Student: The target is an acyl-CoA thioesterase from Hyphomicrobiales: MTVTTERPSRDAFPAKTIQTLRYNDMDTAGHVNNAVYATLFEAGRVPLLYNPEQEMPPAGCHFSIVRLTINFLAETTWPGEVTIGTAVTRIGNSSADLFQAIFDGDRCCATAENVIVLTDSTTRKSTKLPDHARAWLQTLMLQEQG

The starting binder is an antibody Fv: VH: QVQLQESGPGLVKPSETLSLTCTVSGFSLTKYDLHWVRQAPGKGLEWLGVIETIGSPFYNTPFTSRLTISVDTSKNQFSLKLSSVTAADTAVYYCARASSLYSDHWGQGTLVTVSS VL: EIVLTQSPDFQSVTPKEKVTITCRASQSVYTLLHWYQQKPDQSPKLLIKHASTLLSGIPSRFSGSGSGTDFTLTINSLEAEDAATYYCQQTGSSPYTFGQGTKLEIK

Backbone model:
Amino acid sequence: MTVTTERPSRDAFPAKTIQTLRYNDMDTAGHVNNAVYATLFEAGRVPLLYNPEQEMPPAGCHFSIVRLTINFLAETTWPGEVTIGTAVTRIGNSSADLFQAIFDGDRCCATAENVIVLTDSTTRKSTKLPDHARAWLQTLMLQEQG
Amino acid sequence: QVQLQESGPGLVKPSETLSLTCTVSGFSLTKYDLHWVRQAPGKGLEWLGVIETIGSPFYNTPFTSRLTISVDTSKNQFSLKLSSVTAADTAVYYCARASSLYSDHWGQGTLVTVSS
Amino acid sequence: EIVLTQSPDFQSVTPKEKVTITCRASQSVYTLLHWYQQKPDQSPKLLIKHASTLLSGIPSRFSGSGSGTDFTLTINSLEAEDAATYYCQQTGSSPYTFGQGTKLEIK
Repeated sequence: MTVTTERPSRDAFPAKTIQTLRYNDMDTAGHVNNAVYATLFEAGRVPLLYNPEQEMPPAGCHFSIVRLTINFLAETTWPGEVTIGTAVTRIGNSSADLFQAIFDGDRCCATAENVIVLTDSTTRKSTKLPDHARAWLQTLMLQEQG
Repeated sequence: QVQLQESGPGLVKPSETLSLTCTVSGFSLTKYDLHWVRQAPGKGLEWLGVIETIGSPFYNTPFTSRLTISVDTSKNQFSLKLSSVTAADTAVYYCARASSLYSDHWGQGTLVTVSS
Repeated sequence: EIVLTQSPDFQSVTPKEKVTITCRASQSVYTLLHWYQQKPDQSPKLLIKHASTLLSGIPSRFSGSGSGTDFTLTINSLEAEDAATYYCQQTGSSPYTFGQGTKLEIK
């Protein structure tokens, strides 16, 4: 098991989103339901992918999530808040890879790997990322601290 | 270690289809896009197209009607087919992998000559 | 498509000298400009990504700079092994075009 993205530092992420946990997020065992983590990770992506100042999503397009892989590392309980770190790890022709992590304080509770695809809203097919979207995603690349 | 190796016939007749295979190892096809680039003798590099991790191919404009790029993940192979070739298609053909579109590993290249 | 124009096309250089190669884009590619080295009968090798980030294992005599439309590759103290053709590539807009190349030879 490598130490790179499996135990990420909170400070490695260029984007951070705070979410308050809800009582309704708990399962019968008293911990945040595993399915809720997908919703928390989504909350971390939205400010990057739905950003009017950056023309995101590009006109006539939307982002589709085509893969989401979540690793559950530690349990989290209500009450409290978590921090969702979001970074880009790859930018392709029509797609990008995101890496995300959820922190309770400094403790990493879950990680996610995502693949997003820019989709033309009319044809419903993948379409190339326009220049400004590539540039925006480039500013969000995960920084390697060597 | 990361390896890419082009293979296919070195001679193709005009009007026929050029068909190449790139066999890869040492990395996950779910993490890297795969590109084809060619270089005519004595000339510069020409980007032909890409197949993304999601299986979507994109082609350079002059090739959209003639070029097909595909992947077979079960064999760790991706392929190029270029139909209706002419002498202008004589080149060294490279496969390459890319994380964020820049190509960090290249195959050794294979020369394809189009001649009757 | 974005045209990349390199300068010079060819340069004969003396070892230990500083060499500068430029790449100019027909429109902004932000920092999405990369440099490759190709020695005779070899595949291209990535030297620099994102205008200025040196790849692991590349000698520190190589550096890159620029953004927007104007980019520079610098070799601060040329070694004989640096005789090669150098290409810039932009990835800001599909198709991902290359410059025409700059050939460096040793005097």

Where do they meet?

Tutor: Mainly at the target's Arg90–Ser95 strand-and-loop segment and its Asp131–Gln138 helix. H: and L: mark the antibody's heavy and light chains, each numbered sequentially; target residues have no prefix. All structures and binding effects here are predictions, not laboratory measurements.

Student: What happens to binding with H:p.Thr53Tyr and H:p.Ser100Ile?

Tutor: Predicted binding drops sharply, so the start remains the incumbent, our best so far. H:Thr53 hydrogen-bonds to Arg90, and H:Ser100 to the Ile91 backbone. The mutant has no reliable placement; its bulkier side chains may not fit.

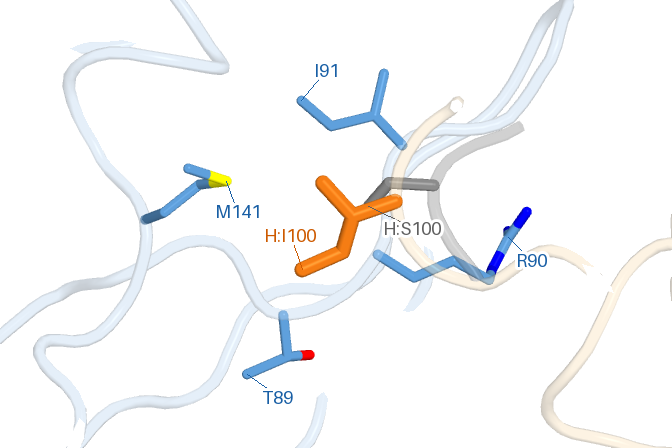
H:p.Ser100Ile near Arg90, Ile91 and Met141, with the old side chain gray, the new orange and target residues blue. The close-ups each come from a single predicted structure, whose polar contacts are dashed; the text counts only contacts that most of the models share.

Student: If H:p.Lys31Arg and L:p.Leu32Ile are made, does binding suffer?

Tutor: No, predicted binding improves greatly, making this the incumbent. H:Lys31 only grazes Glu113, whereas arginine forms a salt bridge with it. L:Ile32 keeps leucine's packing against Arg134 and Gln138 and adds Ala135. The hydrogen bond to Ile91 also passes from H:Ser100 to the H:Ser99 backbone. Either change could be responsible.

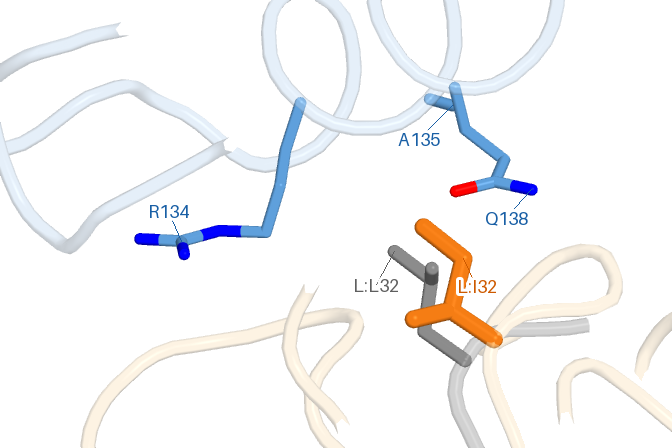
L:p.Leu32Ile beside Arg134, Ala135 and Gln138.

Student: Do L:p.Tyr30Arg and L:p.Ser94Phe strengthen the hold?

Tutor: No, modelled binding gets much weaker. L:Tyr30 rests against Asp131 and Ala135; arginine keeps only Ala135. L:Phe94 trades serine's hydrogen bonds to Asn93 and Lys128 for packing on Lys128, perhaps a poor exchange at this polar site.

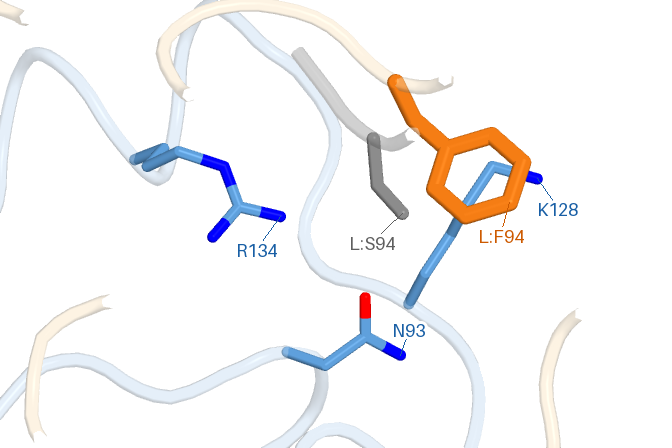
L:p.Ser94Phe with Asn93, Lys128 and Arg134.

Student: What follows from H:p.Pro57Ala and H:p.Ala98Ser?

Tutor: Predicted binding increases, and both carry forward. Neither heavy-chain loop position touches the target consistently, before or after, so contacts don't explain the gain.

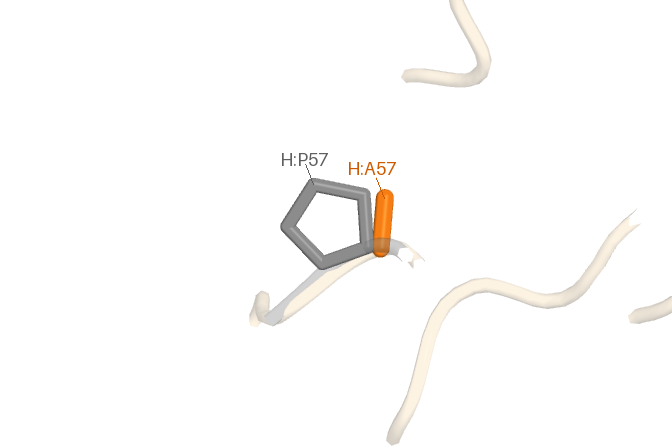
H:p.Pro57Ala, with no target residue near enough to draw.

Student: Would binding suffer with L:p.Tyr30Gln and L:p.Gly92Arg?

Tutor: Yes, severely, in the prediction. L:Tyr30 lies against the helix, and L:Gly92 skims Asp131 and Arg134. The mutant cannot be placed confidently; losing the ring or putting a positive charge near Arg134 might be why.

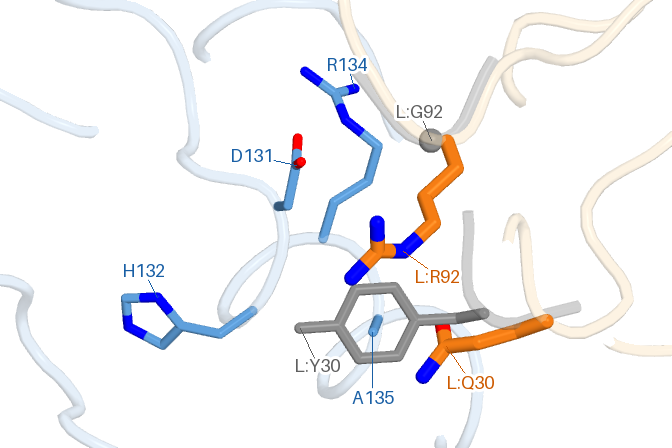
L:p.Gly92Arg and L:p.Tyr30Gln near Asp131, Arg134 and Ala135.

Student: Do H:p.Arg31Lys and L:p.Ile32Phe tighten the grip?

Tutor: No, computed binding is far weaker. Lysine retains the Glu113 salt bridge here, and phenylalanine touches the same helix residues as isoleucine. Elsewhere, contacts shift, and Arg90 loses its H:Thr53 hydrogen bond and H:Asp33 packing. The larger ring may nudge the interface, but its effect isn't isolated.

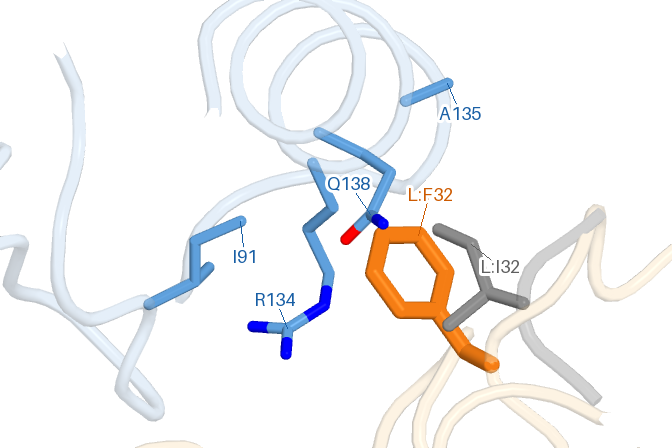
L:p.Ile32Phe among Ile91, Arg134, Ala135 and Gln138.

Student: Suppose H:p.Glu52Asn and L:p.Thr91Asp go in. What happens?

Tutor: Expected binding falls steeply. H:Glu52, in CDR-H2, hydrogen-bonds to the backbone of Asn93, Ser94 and Ser95 and to both serine hydroxyls, while L:Thr91 hardly reaches Arg134. No dependable pose emerges; shorter, neutral asparagine may be unable to sustain that network.

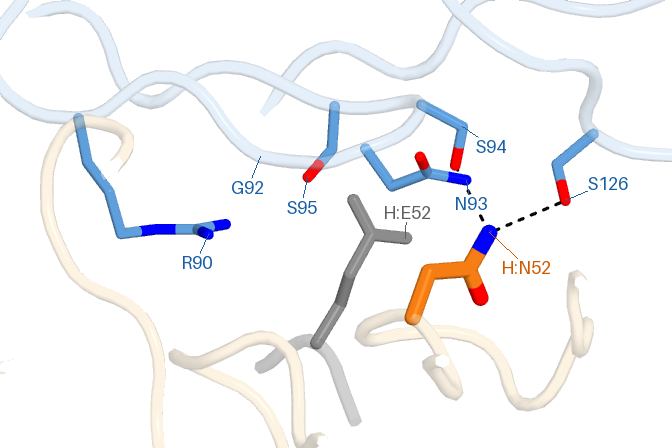
H:p.Glu52Asn beside Asn93, Ser94 and Ser95.

Student: Would H:p.Ser99Asp with L:p.Thr31Trp hurt binding?

Tutor: Yes, the predicted loss is large. H:Ser99 sits against Arg90 and pairs backbones with Ile91; L:Thr31 brushes Gln138. Aspartate beside arginine sounds attractive, but the mutant's placement is uncertain, and either larger residue might crowd the site.

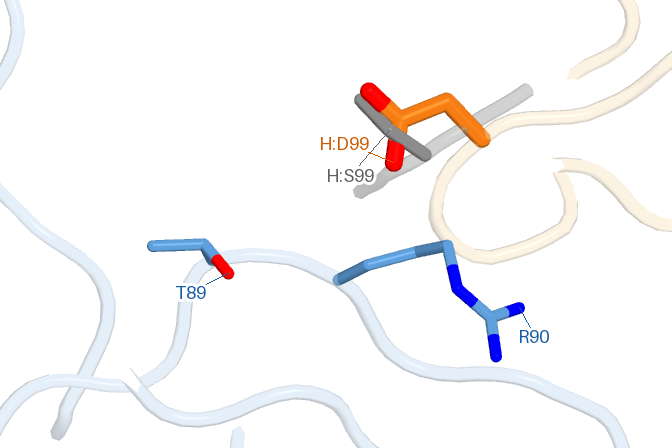
H:p.Ser99Asp near Thr89 and Arg90.

Student: Do H:p.Ser99Ala and H:p.Ser100Gly strengthen binding?

Tutor: Yes, predicted binding strengthens, and this becomes the incumbent. H:Ala99 preserves the Arg90 packing and Ile91 backbone bond, so neither requires the hydroxyl. H:Gly100 mostly gives up serine's contact with Met141. The contacts offer no clear explanation; perhaps CDR-H3 settles more comfortably.

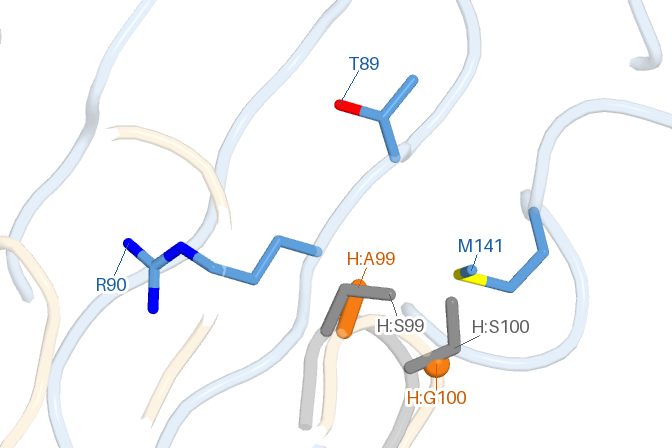
H:p.Ser99Ala and H:p.Ser100Gly with Thr89, Arg90 and Met141.

Student: What do H:p.Ala99Gly and L:p.Ser93Val do?

Tutor: Modelled binding decreases greatly. H:Gly99 keeps the backbone bond but loses the Arg90 packing. L:Val93 touches Asp131 but cannot reproduce serine's hydrogen bond. Either loss may outweigh a new salt bridge between H:Glu52 and Arg90.

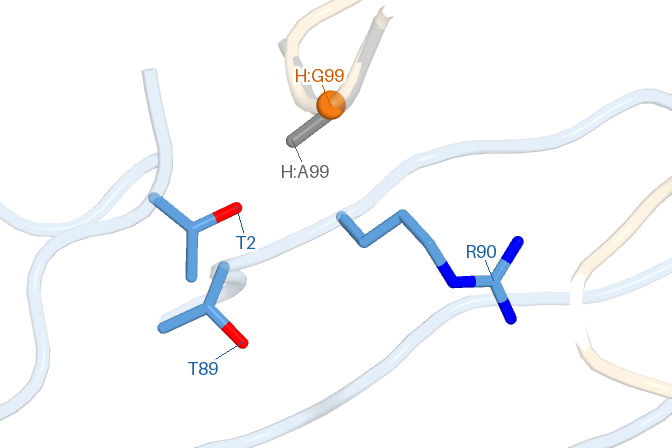
H:p.Ala99Gly near Thr2, Thr89 and Arg90.

Student: Does binding suffer under H:p.Asp33Val and L:p.Tyr96Phe?

Tutor: Yes, it is predicted to suffer badly. H:Asp33 forms a salt bridge with Arg90, and L:Tyr96 hydrogen-bonds to Asn93 and Arg134. The changes remove a carboxylate and a hydroxyl, plausibly why no convincing pose results.

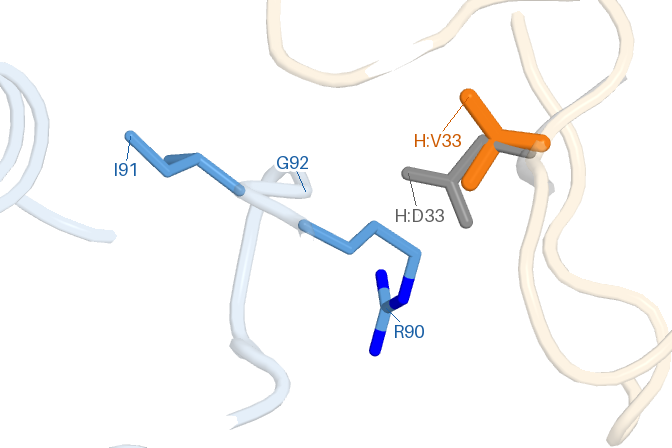
H:p.Asp33Val overlaid on the incumbent's pose, near Arg90, Ile91 and Gly92.

Student: Do H:p.Asp33Glu and H:p.Glu52Gln improve the hold?

Tutor: No, the computed hold is far weaker. The first lengthens Arg90's acidic partner; the second neutralizes the residue gripping Asn93–Ser95. The mutant's contacts are uncertain, but exact reach, charge or both seem to matter.

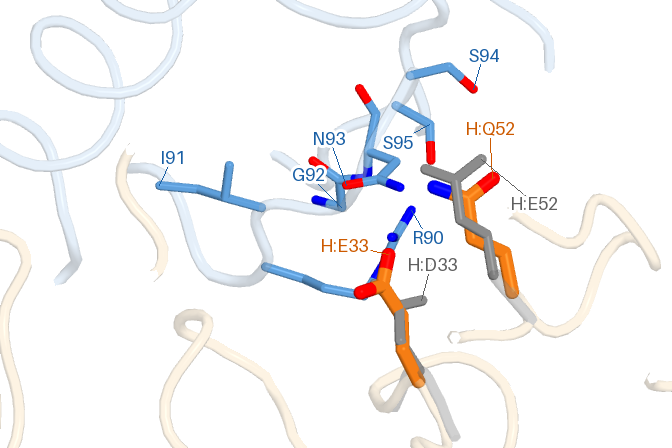
H:p.Glu52Gln and H:p.Asp33Glu overlaid on the incumbent's pose, along Arg90–Ser95.

Student: What happens with H:p.Arg31Pro and H:p.Tyr102Ile?

Tutor: Predicted binding plunges. Proline cannot replace the salt bridge from H:Arg31 to Glu113 and may distort CDR-H1. H:Tyr102 has no lasting target contact but might support its own loop. Without a trustworthy pose, both remain suspects.

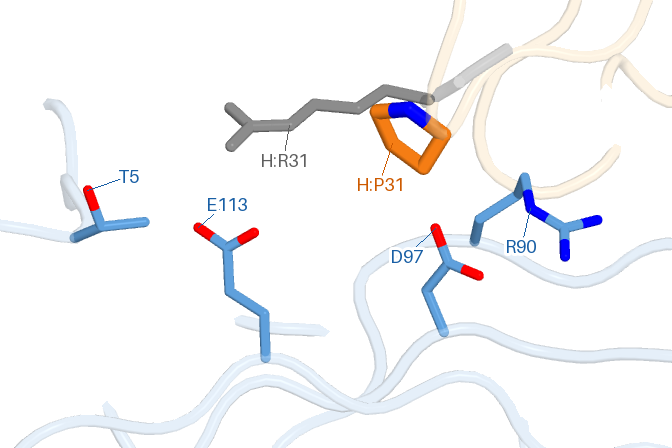
H:p.Arg31Pro overlaid on the incumbent's pose, near Arg90, Asp97 and Glu113.

Student: Would H:p.Glu52Tyr and H:p.Phe58Ser cost binding?

Tutor: Yes, the expected cost is heavy. H:Glu52 and H:Phe58 both press against Asn93 and Ser94, and the mutant finds no reliable seat. Tyrosine probably cannot mimic the carboxylate's hydrogen bonds, while serine offers little packing surface.

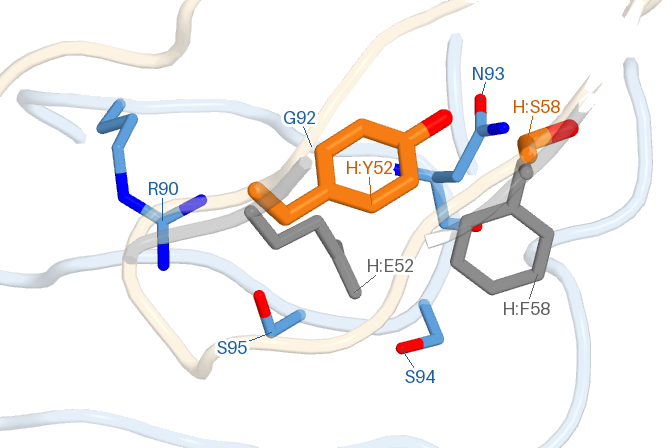
H:p.Glu52Tyr and H:p.Phe58Ser overlaid on the incumbent's pose, beside Asn93, Ser94 and Ser95.

Student: Do H:p.Ser56Phe and L:p.Tyr30Phe strengthen binding?

Tutor: No, predicted binding weakens greatly. H:Phe56 packs against Ser126, which serine only grazes, and L:Phe30 keeps tyrosine's helix contacts. H:Glu52 gains a salt bridge to Arg90 but loses Ser94 packing, and H:Ile54 leaves Val117. Added bulk may displace CDR-H2, though the missing tyrosine hydroxyl could also matter.

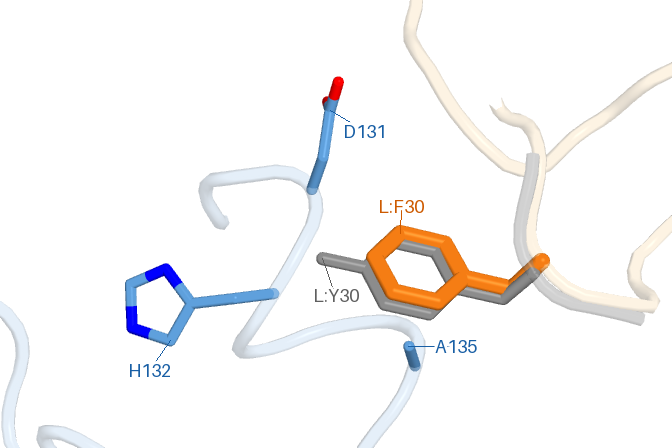
L:p.Tyr30Phe beside Asp131, His132 and Ala135.

Student: Which design comes out best?

Tutor: The one carrying H:p.Lys31Arg, H:p.Pro57Ala, H:p.Ala98Ser, H:p.Ser99Ala, H:p.Ser100Gly and L:p.Leu32Ile: VH: QVQLQESGPGLVKPSETLSLTCTVSGFSLTRYDLHWVRQAPGKGLEWLGVIETIGSAFYNTPFTSRLTISVDTSKNQFSLKLSSVTAADTAVYYCARSAGLYSDHWGQGTLVTVSS VL: EIVLTQSPDFQSVTPKEKVTITCRASQSVYTILHWYQQKPDQSPKLLIKHASTLLSGIPSRFSGSGSGTDFTLTINSLEAEDAATYYCQQTGSSPYTFGQGTKLEIK

It is predicted to bind far better than the start, with a confidently modelled interface.

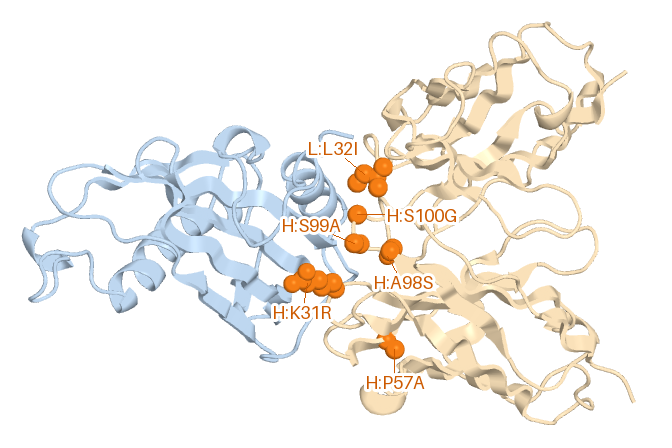
The final complex, target pale blue and binder pale orange, with side chains that differ from the start as orange spheres.

Student: So what does this target want?

Tutor: Along the strands and loop, the predictions favor matched polar groups: H:Glu52 for Asn93–Ser95, H:Asp33 and H:Thr53 for Arg90, and H:Arg31 for Glu113. Hydrophobic H:Ile54, H:Phe58 and H:Leu101 supply packing, with small H:Ala99 against Arg90.

Around the helix, they favor aromatic L:Tyr30 and branched L:Ile32, with hydroxyls at L:Ser93, L:Ser94 and L:Tyr96 for Asp131, Asn93 and Arg134.

They disfavor altering the two acids, stripping those hydroxyls, or replacing small interface residues with bulky ones. Since every mutant pairs two changes, each single-position preference remains an inference.